# Designing a minibinder against a jacalin-type lectin domain

A threonine sits on a loop of this target, a jacalin-type lectin domain-containing protein from Oryzinae. In the starting design, an 83-residue minibinder, a helix leaned against that threonine while a strand paired with the target's N-terminal strand. All structures and binding changes here were predicted by computer, and none were measured.

Target sequence: MSVVKIGPFGGTGGRMMDINPNHVPAQLNSIMIWHNEPSGIITAISFRYTTDQGNTFTVPDKPPNVWGDQRSSQPHTIEIDNDEDEYVTKIEGSHNGTHLSSLRITTNKKTSRWFGNQSKGHQHQFSVPLHTGGILGFFVRASTWINAIGVYVGPIDQ

Starting design: MKFTYEEIKEIIKSVLKAQIKNKIKENPDYKGKEVKVTLDVELDEGDDDFYVESFNYDVYDDDDDDDEYTVIVKVKLKKKKKK

The two are predicted to dock like this:
């Protein structure tokens, strides 16, 4: 098996947004996250990945290059240093049944800050902790915010 | 490069274990009550597509009052039927 899709975690609103099914993720290069911290909402996501054929794609590739809505904040970028064998080993977060409220990304080298805020209302926690493989890409349900997030898990070469 | 069957079971077990622990934390009065857990998994493999047929889990309350539980998960996979 080349990849495993896990999720999504979150609400059922919005529309499903996914990568091209012909492009098999092999490396996750970077992640961009937009959030409204006081409101506890993950508002947009973008990422860059490299396929098993060596091609690199920005997701989504059409302007404004985000799933969700980027207009109310500045992005936070997580660069993953694949040349130094860095890969994502865990995502964790929360949602309120409608949208993602918080998110944190962990690699084998670092853990991000918490994005969003999980102190508002009833929160449902989720995590994808990996002892084998890595997170190589995402799919979401999105509207003017990120309703739900799922992950592509694939083998880590080396 | 591909996952083995055992690696896929380990991935699913790890995520289910985390989900169960998260559900227990969401309910601070949990005392061995049944925990409802769902997980959507899609295995991307041509004619060898699999899905999670079933899983079972046991939760053990460690009586040292630190809200820590031991969770053991067993997963059964089944080949996806094409038609």
């Amino acid at each position: 098996m080349s990849v495993v899709k896990i999720g999504p975690f979150g609400g059922t609103g919005g529309r499903m947004m996914d990568i091209n099914p012909n492009h098999v993720p092999a490396q996750l290069n970077s992640i961009m996250i937009w959030h409204n911290e006081p409101s506890g909402i993950i508002t947009a996501i973008s990422f860059r990945y490299t396929t098993d054929q060596g091609n690199t794609f920005t997701v989504p590739d059409k302007p404004p290059n985000v799933w969700g809505d980027q207009r109310s904040s500045q992005p936070h970028t997580i660069e993953i240093d694949n040349d130094e064998d860095e890969y994502v080993t865990k995502i964790e977060g929360s949602h309120n049944g409608t949208h993602l409220s918080s998110l944190r990304i962990t690699t084998n080298k670092k853990t991000s800050r918490w994005f969003g805020n999980q102190s508002k209302g009833h929160q449902h926690q989720f995590s994808v902790p990996l002892h084998t493989g890595g997170i190589l890409g995402f799919f979401v349900r999105a509207s003017t915010w990120i309703n739900a997030i799922g992950v592509y898990v694939g083998p880590i070469d080396q | 490069m591909k996952f083995t069957y055992e690696e896929i079971k380990e991935i699913i077990k790890s995520v289910l274990k985390a989900q169960i622990k998260n559900k227990i934390k969401e309910n601070p009065d949990y005392k061995g009550k049944e925990v409802k857990v769902t997980l959507d998994v899609e295995l991307d493999e041509g004619d060898d597509d699999f899905y999670v047929e079933s899983f079972n889990y046991d939760v053990y309350d460690d009586d040292d009052d630190d809200d820590e539980y031991t969770v053991i998960v067993k997963v059964k996979l089944k080949k996806k039927k094409k038609k």

Each candidate added mutations to the running best, and they were kept only if it came out ahead. All mutated residues belong to the binder.

## The helix and the N-terminus

The first candidate was S14D/V73A. S14, on the helix, only grazed target P129 and H131, and V73 had no lasting contact with the target. The variant was predicted to bind more strongly than the starting design and became the running best. D14 hydrogen-bonded to target H131, and binder F3 picked up target T132, the loop threonine. A carboxylate is a good partner for histidine, which may explain the gain, though V73A was never tested separately.

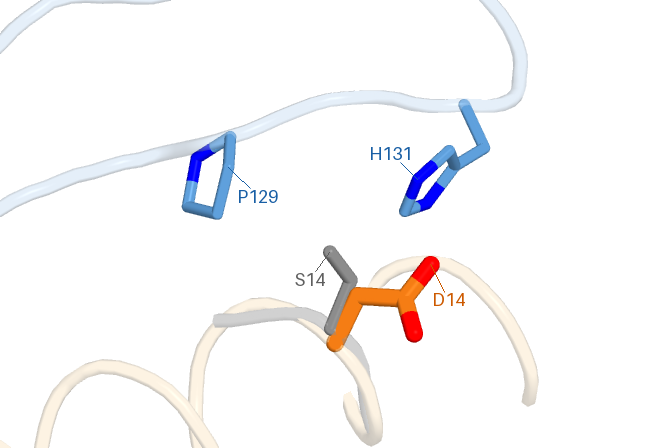
S14D near target P129 and H131, with the old side chain gray, the new one orange and target residues blue. Throughout, dashed lines are the polar contacts of just the one model drawn; the text goes by what most predictions agree on, which may be fewer bonds.

Next came M1G/D47Y. Binder M1 had rested on target P155, I156 and D157, while D47 made no regular contact. These mutations were computed to leave the binder better able to bind, and both were carried forward. The backbone of G1 hydrogen-bonded to target D157, while Y47 and the backbone of binder F3 each bonded to target S2. Removing the methionine may have let the terminus settle, while the longer tyrosine could reach a new partner.

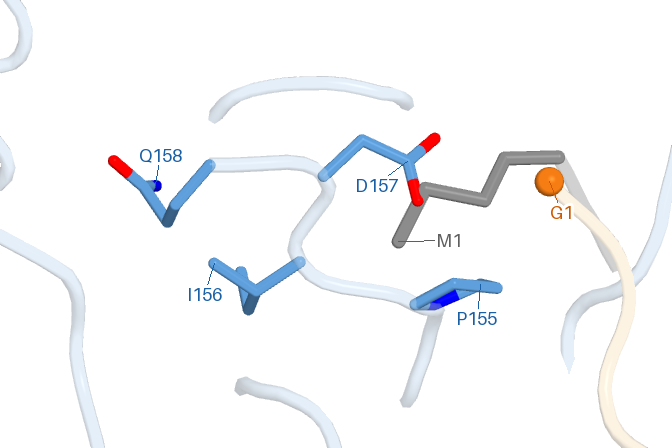
M1G beside target P155, I156, D157 and Q158.

In I11H/D40F, the helix gave up an isoleucine that packed on target T132, and the strand lost an aspartate that lay against target G7 and paired with its backbone. Honestly, this looked like a large step backward in the prediction. No reliable pose emerged, so there were no new contacts to read. A polar ring may suit position 11 poorly, or phenylalanine may crowd the strand.

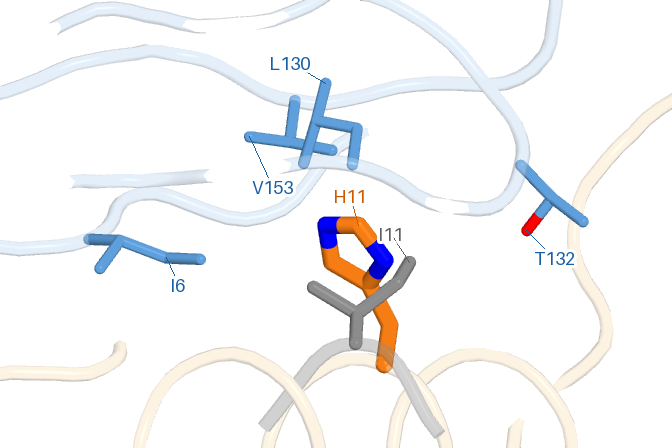
I11H with target I6, L130, T132 and V153.

## Along the helix and the paired strand

N22Q/D44V changed N22, which touched target Q125 and hydrogen-bonded to S127, and D44, which paired backbones with target V3. The variant was expected to bind less strongly than the running best. Q22 still touched Q125 but lost the S127 bond, suggesting that the longer amide fitted less well. V44 kept the pairing and added contact with target K5, although it removed a negative charge near that lysine.

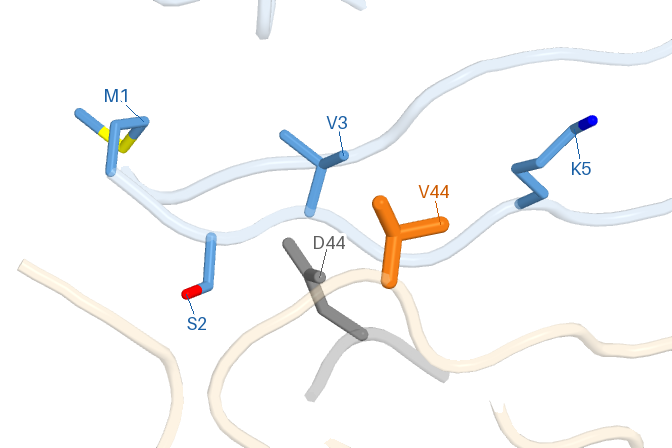
D44V beside target M1, S2, V3 and K5.

D14S/Y47D restored the original residues at two positions, replacing the side chains that hydrogen-bonded to target H131 and S2. The reversal left the binder less able to bind in the model. S14 bonded to the backbone of target P129 instead, D47 merely touched target M1, and binder F3 lost its bond to S2. This supported keeping D14 and Y47 as a pair, without showing which mattered more.

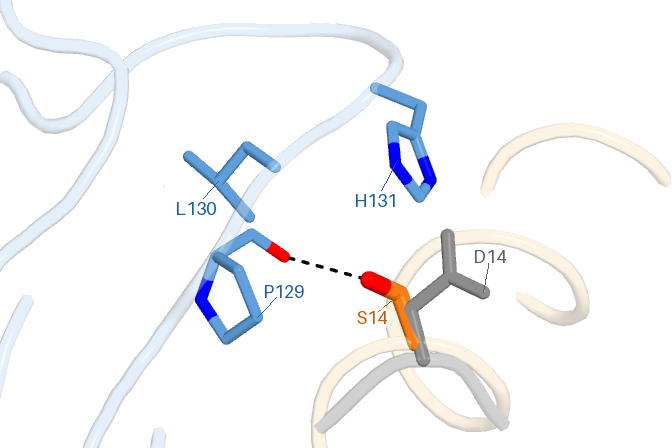
D14S near target P129, L130 and H131.

I11F/E26L replaced the isoleucine against target T132 and a glutamate that hydrogen-bonded to target H124 and the Q125 backbone. The predicted result was a major setback. The pose shifted, with F11 spreading across target T132, G133, V153, G154 and P155, and L26 resting on F126. Binder F3 lost its hold on target S2, V4 and T132. The new ring probably competed for F3's space, and leucine could not replace the glutamate's hydrogen bonds.

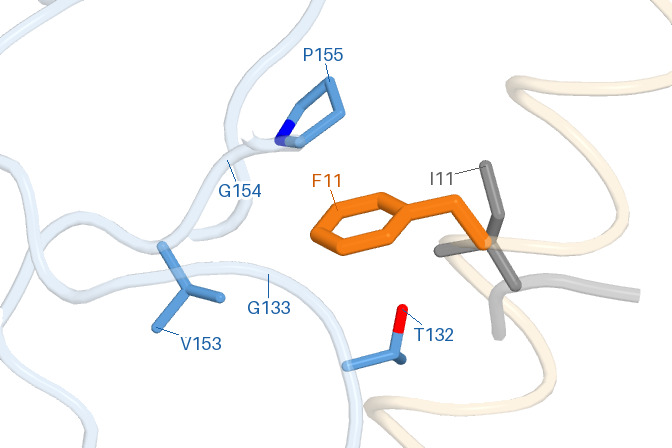
I11F with target T132, G133, V153, G154 and P155, with the old binder laid onto the new pose.

In I8Y/D14Q, the outgoing I8 had just brushed target V4, and D14 had bonded to target H131. Modelled binding was weaker than for the running best. Q14 kept a bond to H131 and packed on P129. Y8 reached target S2 and V4, but binder Y47 lost S2 and F3 lost V4. The tyrosine may simply have displaced useful neighbors, and the lost charge at position 14 may also have counted.

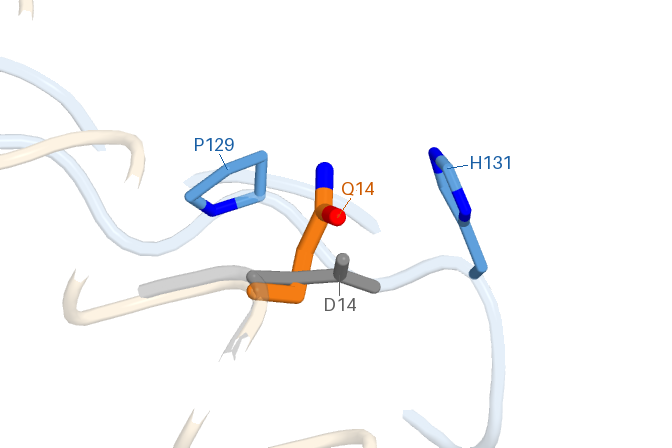
D14Q near target P129 and H131.

I11N/L39N put amides in place of I11, against target T132, and L39, which lay on target I6 and F9. The binder was predicted to be far less able to bind. The complex had no dependable pose. Burying polar groups against greasy surfaces is costly, which could apply at either position.

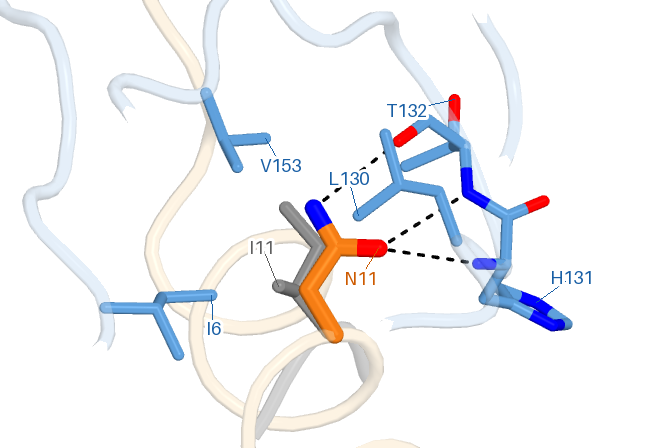
I11N among target I6, L130, H131, T132 and V153.

L43N/D44A altered the end of the strand, where L43 packed on target V4 and D44 paired with target V3. On the computed evidence, this was a long step backward. N43 only skimmed V3 and V4, and A44 had no persistent contact. Alanine can make the same backbone bonds as aspartate, so losing the leucine's support may have let this end peel away.

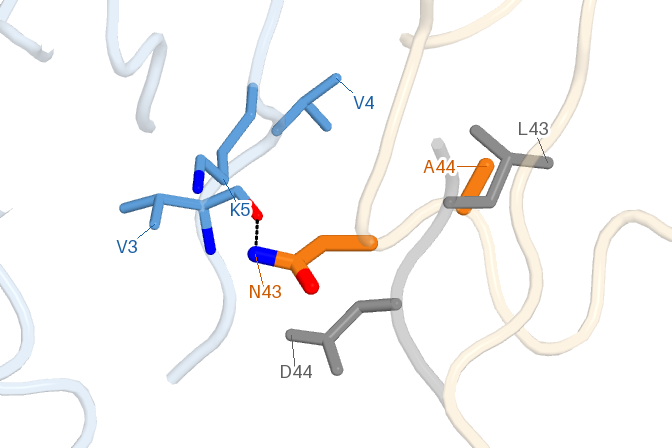
L43N/D44A beside target V3, V4 and K5, with the old binder laid onto the new pose.

V15E/K80R changed V15, which sat on target I6 and V128, and K80, which lightly touched target P21. Predicted binding fell far below that of the running best. The pose moved, E15 kept only I6, and R80 grazed target K5. Binder Q19 and E26 also lost their bonds to the target backbone. A longer, charged side chain in a snug hydrophobic spot seemed the likelier cause.

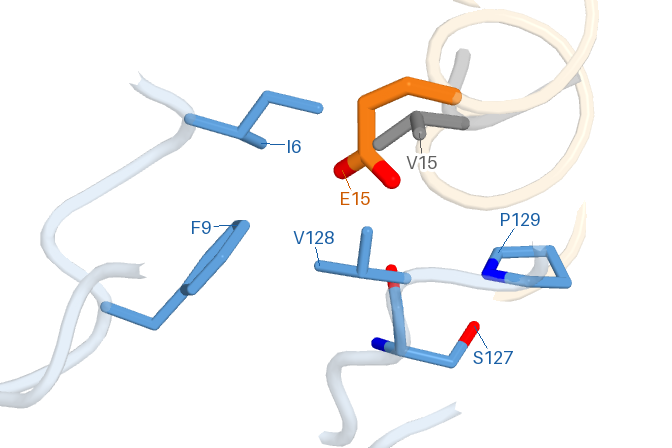
V15E with target I6, F9, S127, V128 and P129.

## The rim and the center of the interface

K2F/E7S replaced K2, which lay against target S2, and E7, which lay against target T132. The model left this binder about as able to bind as before, so the running best stood. F2 touched target M1 and S2, while S7 nearly lost T132 and binder F3 lost it altogether. Either these rim contacts mattered little or the gains and losses cancelled.

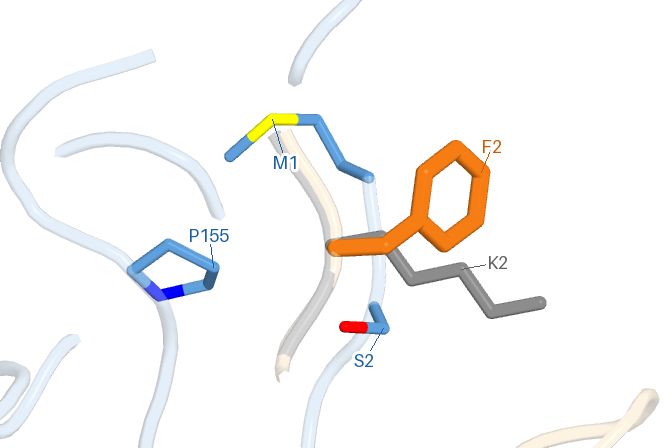
K2F near target M1, S2 and P155.

I11A/E42R trimmed the side chain against target T132 and reversed the charge of E42, which packed on target K5 and paired with its backbone. The prediction showed a steep decline. A11 made only a faint contact with target L130. R42 kept the pairing but placed its positive charge beside K5. An underfilled space and charge repulsion could both have contributed.

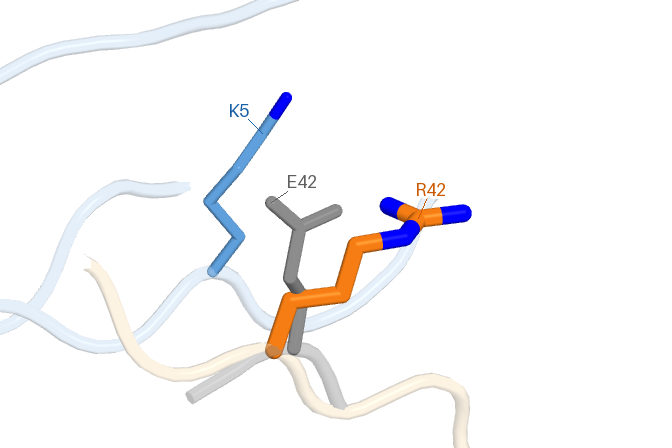
E42R beside target K5.

I11T/V15L changed two helix residues, the isoleucine on target T132 and the valine on target I6 and V128. The variant was expected to bind much less strongly than the running best. Its pose was too uncertain to interpret. Threonine is smaller and more polar than isoleucine, and leucine is longer than valine, so even these modest swaps may have spoiled a close fit.

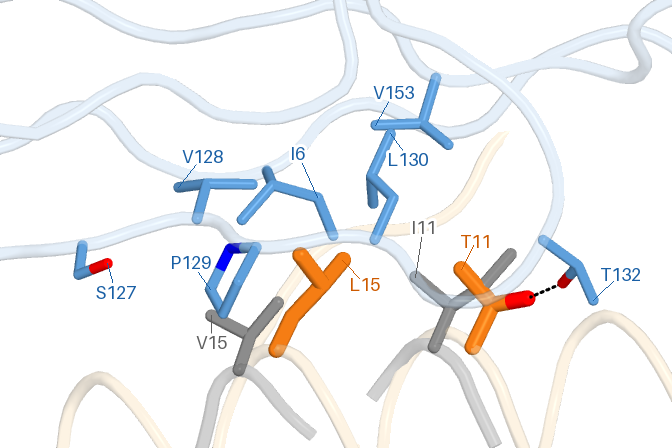
I11T/V15L with target I6, S127, V128, P129, L130, T132 and V153.

D40T/D44I replaced the aspartates that paired with the backbones of target G7 and V3. The binder was computed to be less able to bind. Both pairings survived and I44 added contact with target K5, but T40 no longer packed on G7, and binder F3 lost its bond to target S2. As with V44, extra packing on K5 brought no net gain, perhaps because a negative charge suits that neighborhood better.

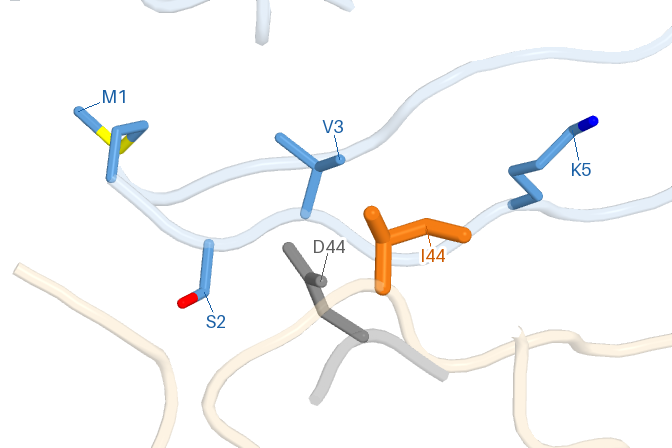
D44I beside target M1, S2, V3 and K5.

K2N/V41W changed K2, against target S2, and V41, which had only slight contact with target V4 and K5. This mutant looked like a heavy loss in the model. N2 hydrogen-bonded to the backbone of target M1 and S2. W41 packed on target V4 and I6, but binder L43 lost V4 and Q19 lost its bond to target S127. Since position 2 had tolerated phenylalanine, the likelier explanation was tryptophan wedging the surfaces apart.

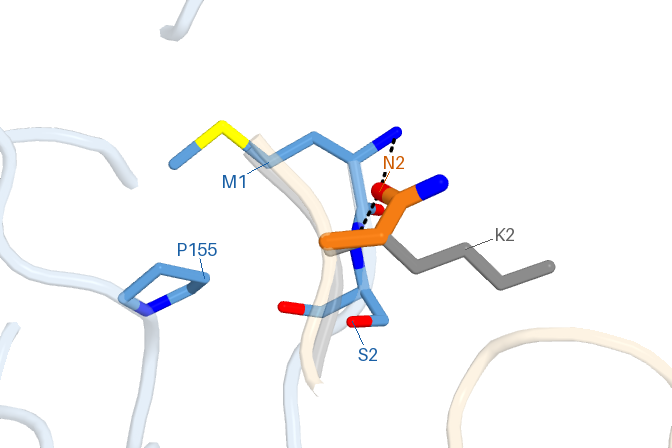
K2N near target M1, S2 and P155.

## What this target wants from a binder

The best design carried M1G/S14D/D47Y/V73A. It was predicted to bind far better than the starting design, with a confidently modelled interface.

Final design: GKFTYEEIKEIIKDVLKAQIKNKIKENPDYKGKEVKVTLDVELDEGYDDFYVESFNYDVYDDDDDDDEYTVIAKVKLKKKKKK

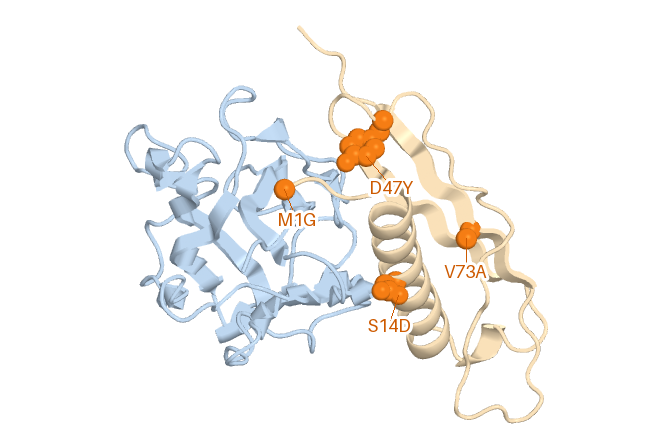
The final complex, with the target pale blue, the binder pale orange and side chains that differ from the start as orange spheres.

The predictions favored a closely fitted hydrophobic center: binder F3 on target V4 and the V153 to P155 stretch, I11 on T132, V15 on I6 and V128, L39 on I6 and F9, and L43 on V4. Mid-sized aliphatic side chains seemed to suit the last four positions. Every candidate that replaced I11 fared far worse, whether the substitute was larger, smaller or more polar, though each also carried a second mutation.

Around that center, the predictions favored hydrogen-bonding partners: binder D14 for target H131, N22 for S127, E26 for H124 and Y47 for S2, with glycine at the binder's N-terminus. Binder D40, E42 and D44 paired with the backbones of target G7, K5 and V3, and appeared best left acidic. Positions 2 and 7 looked more forgiving.

The modelled results argued against polar groups in the center, positive charge beside target K5, and bulky rings at binder positions 8, 11 and 41, where new contacts came with the loss of existing ones.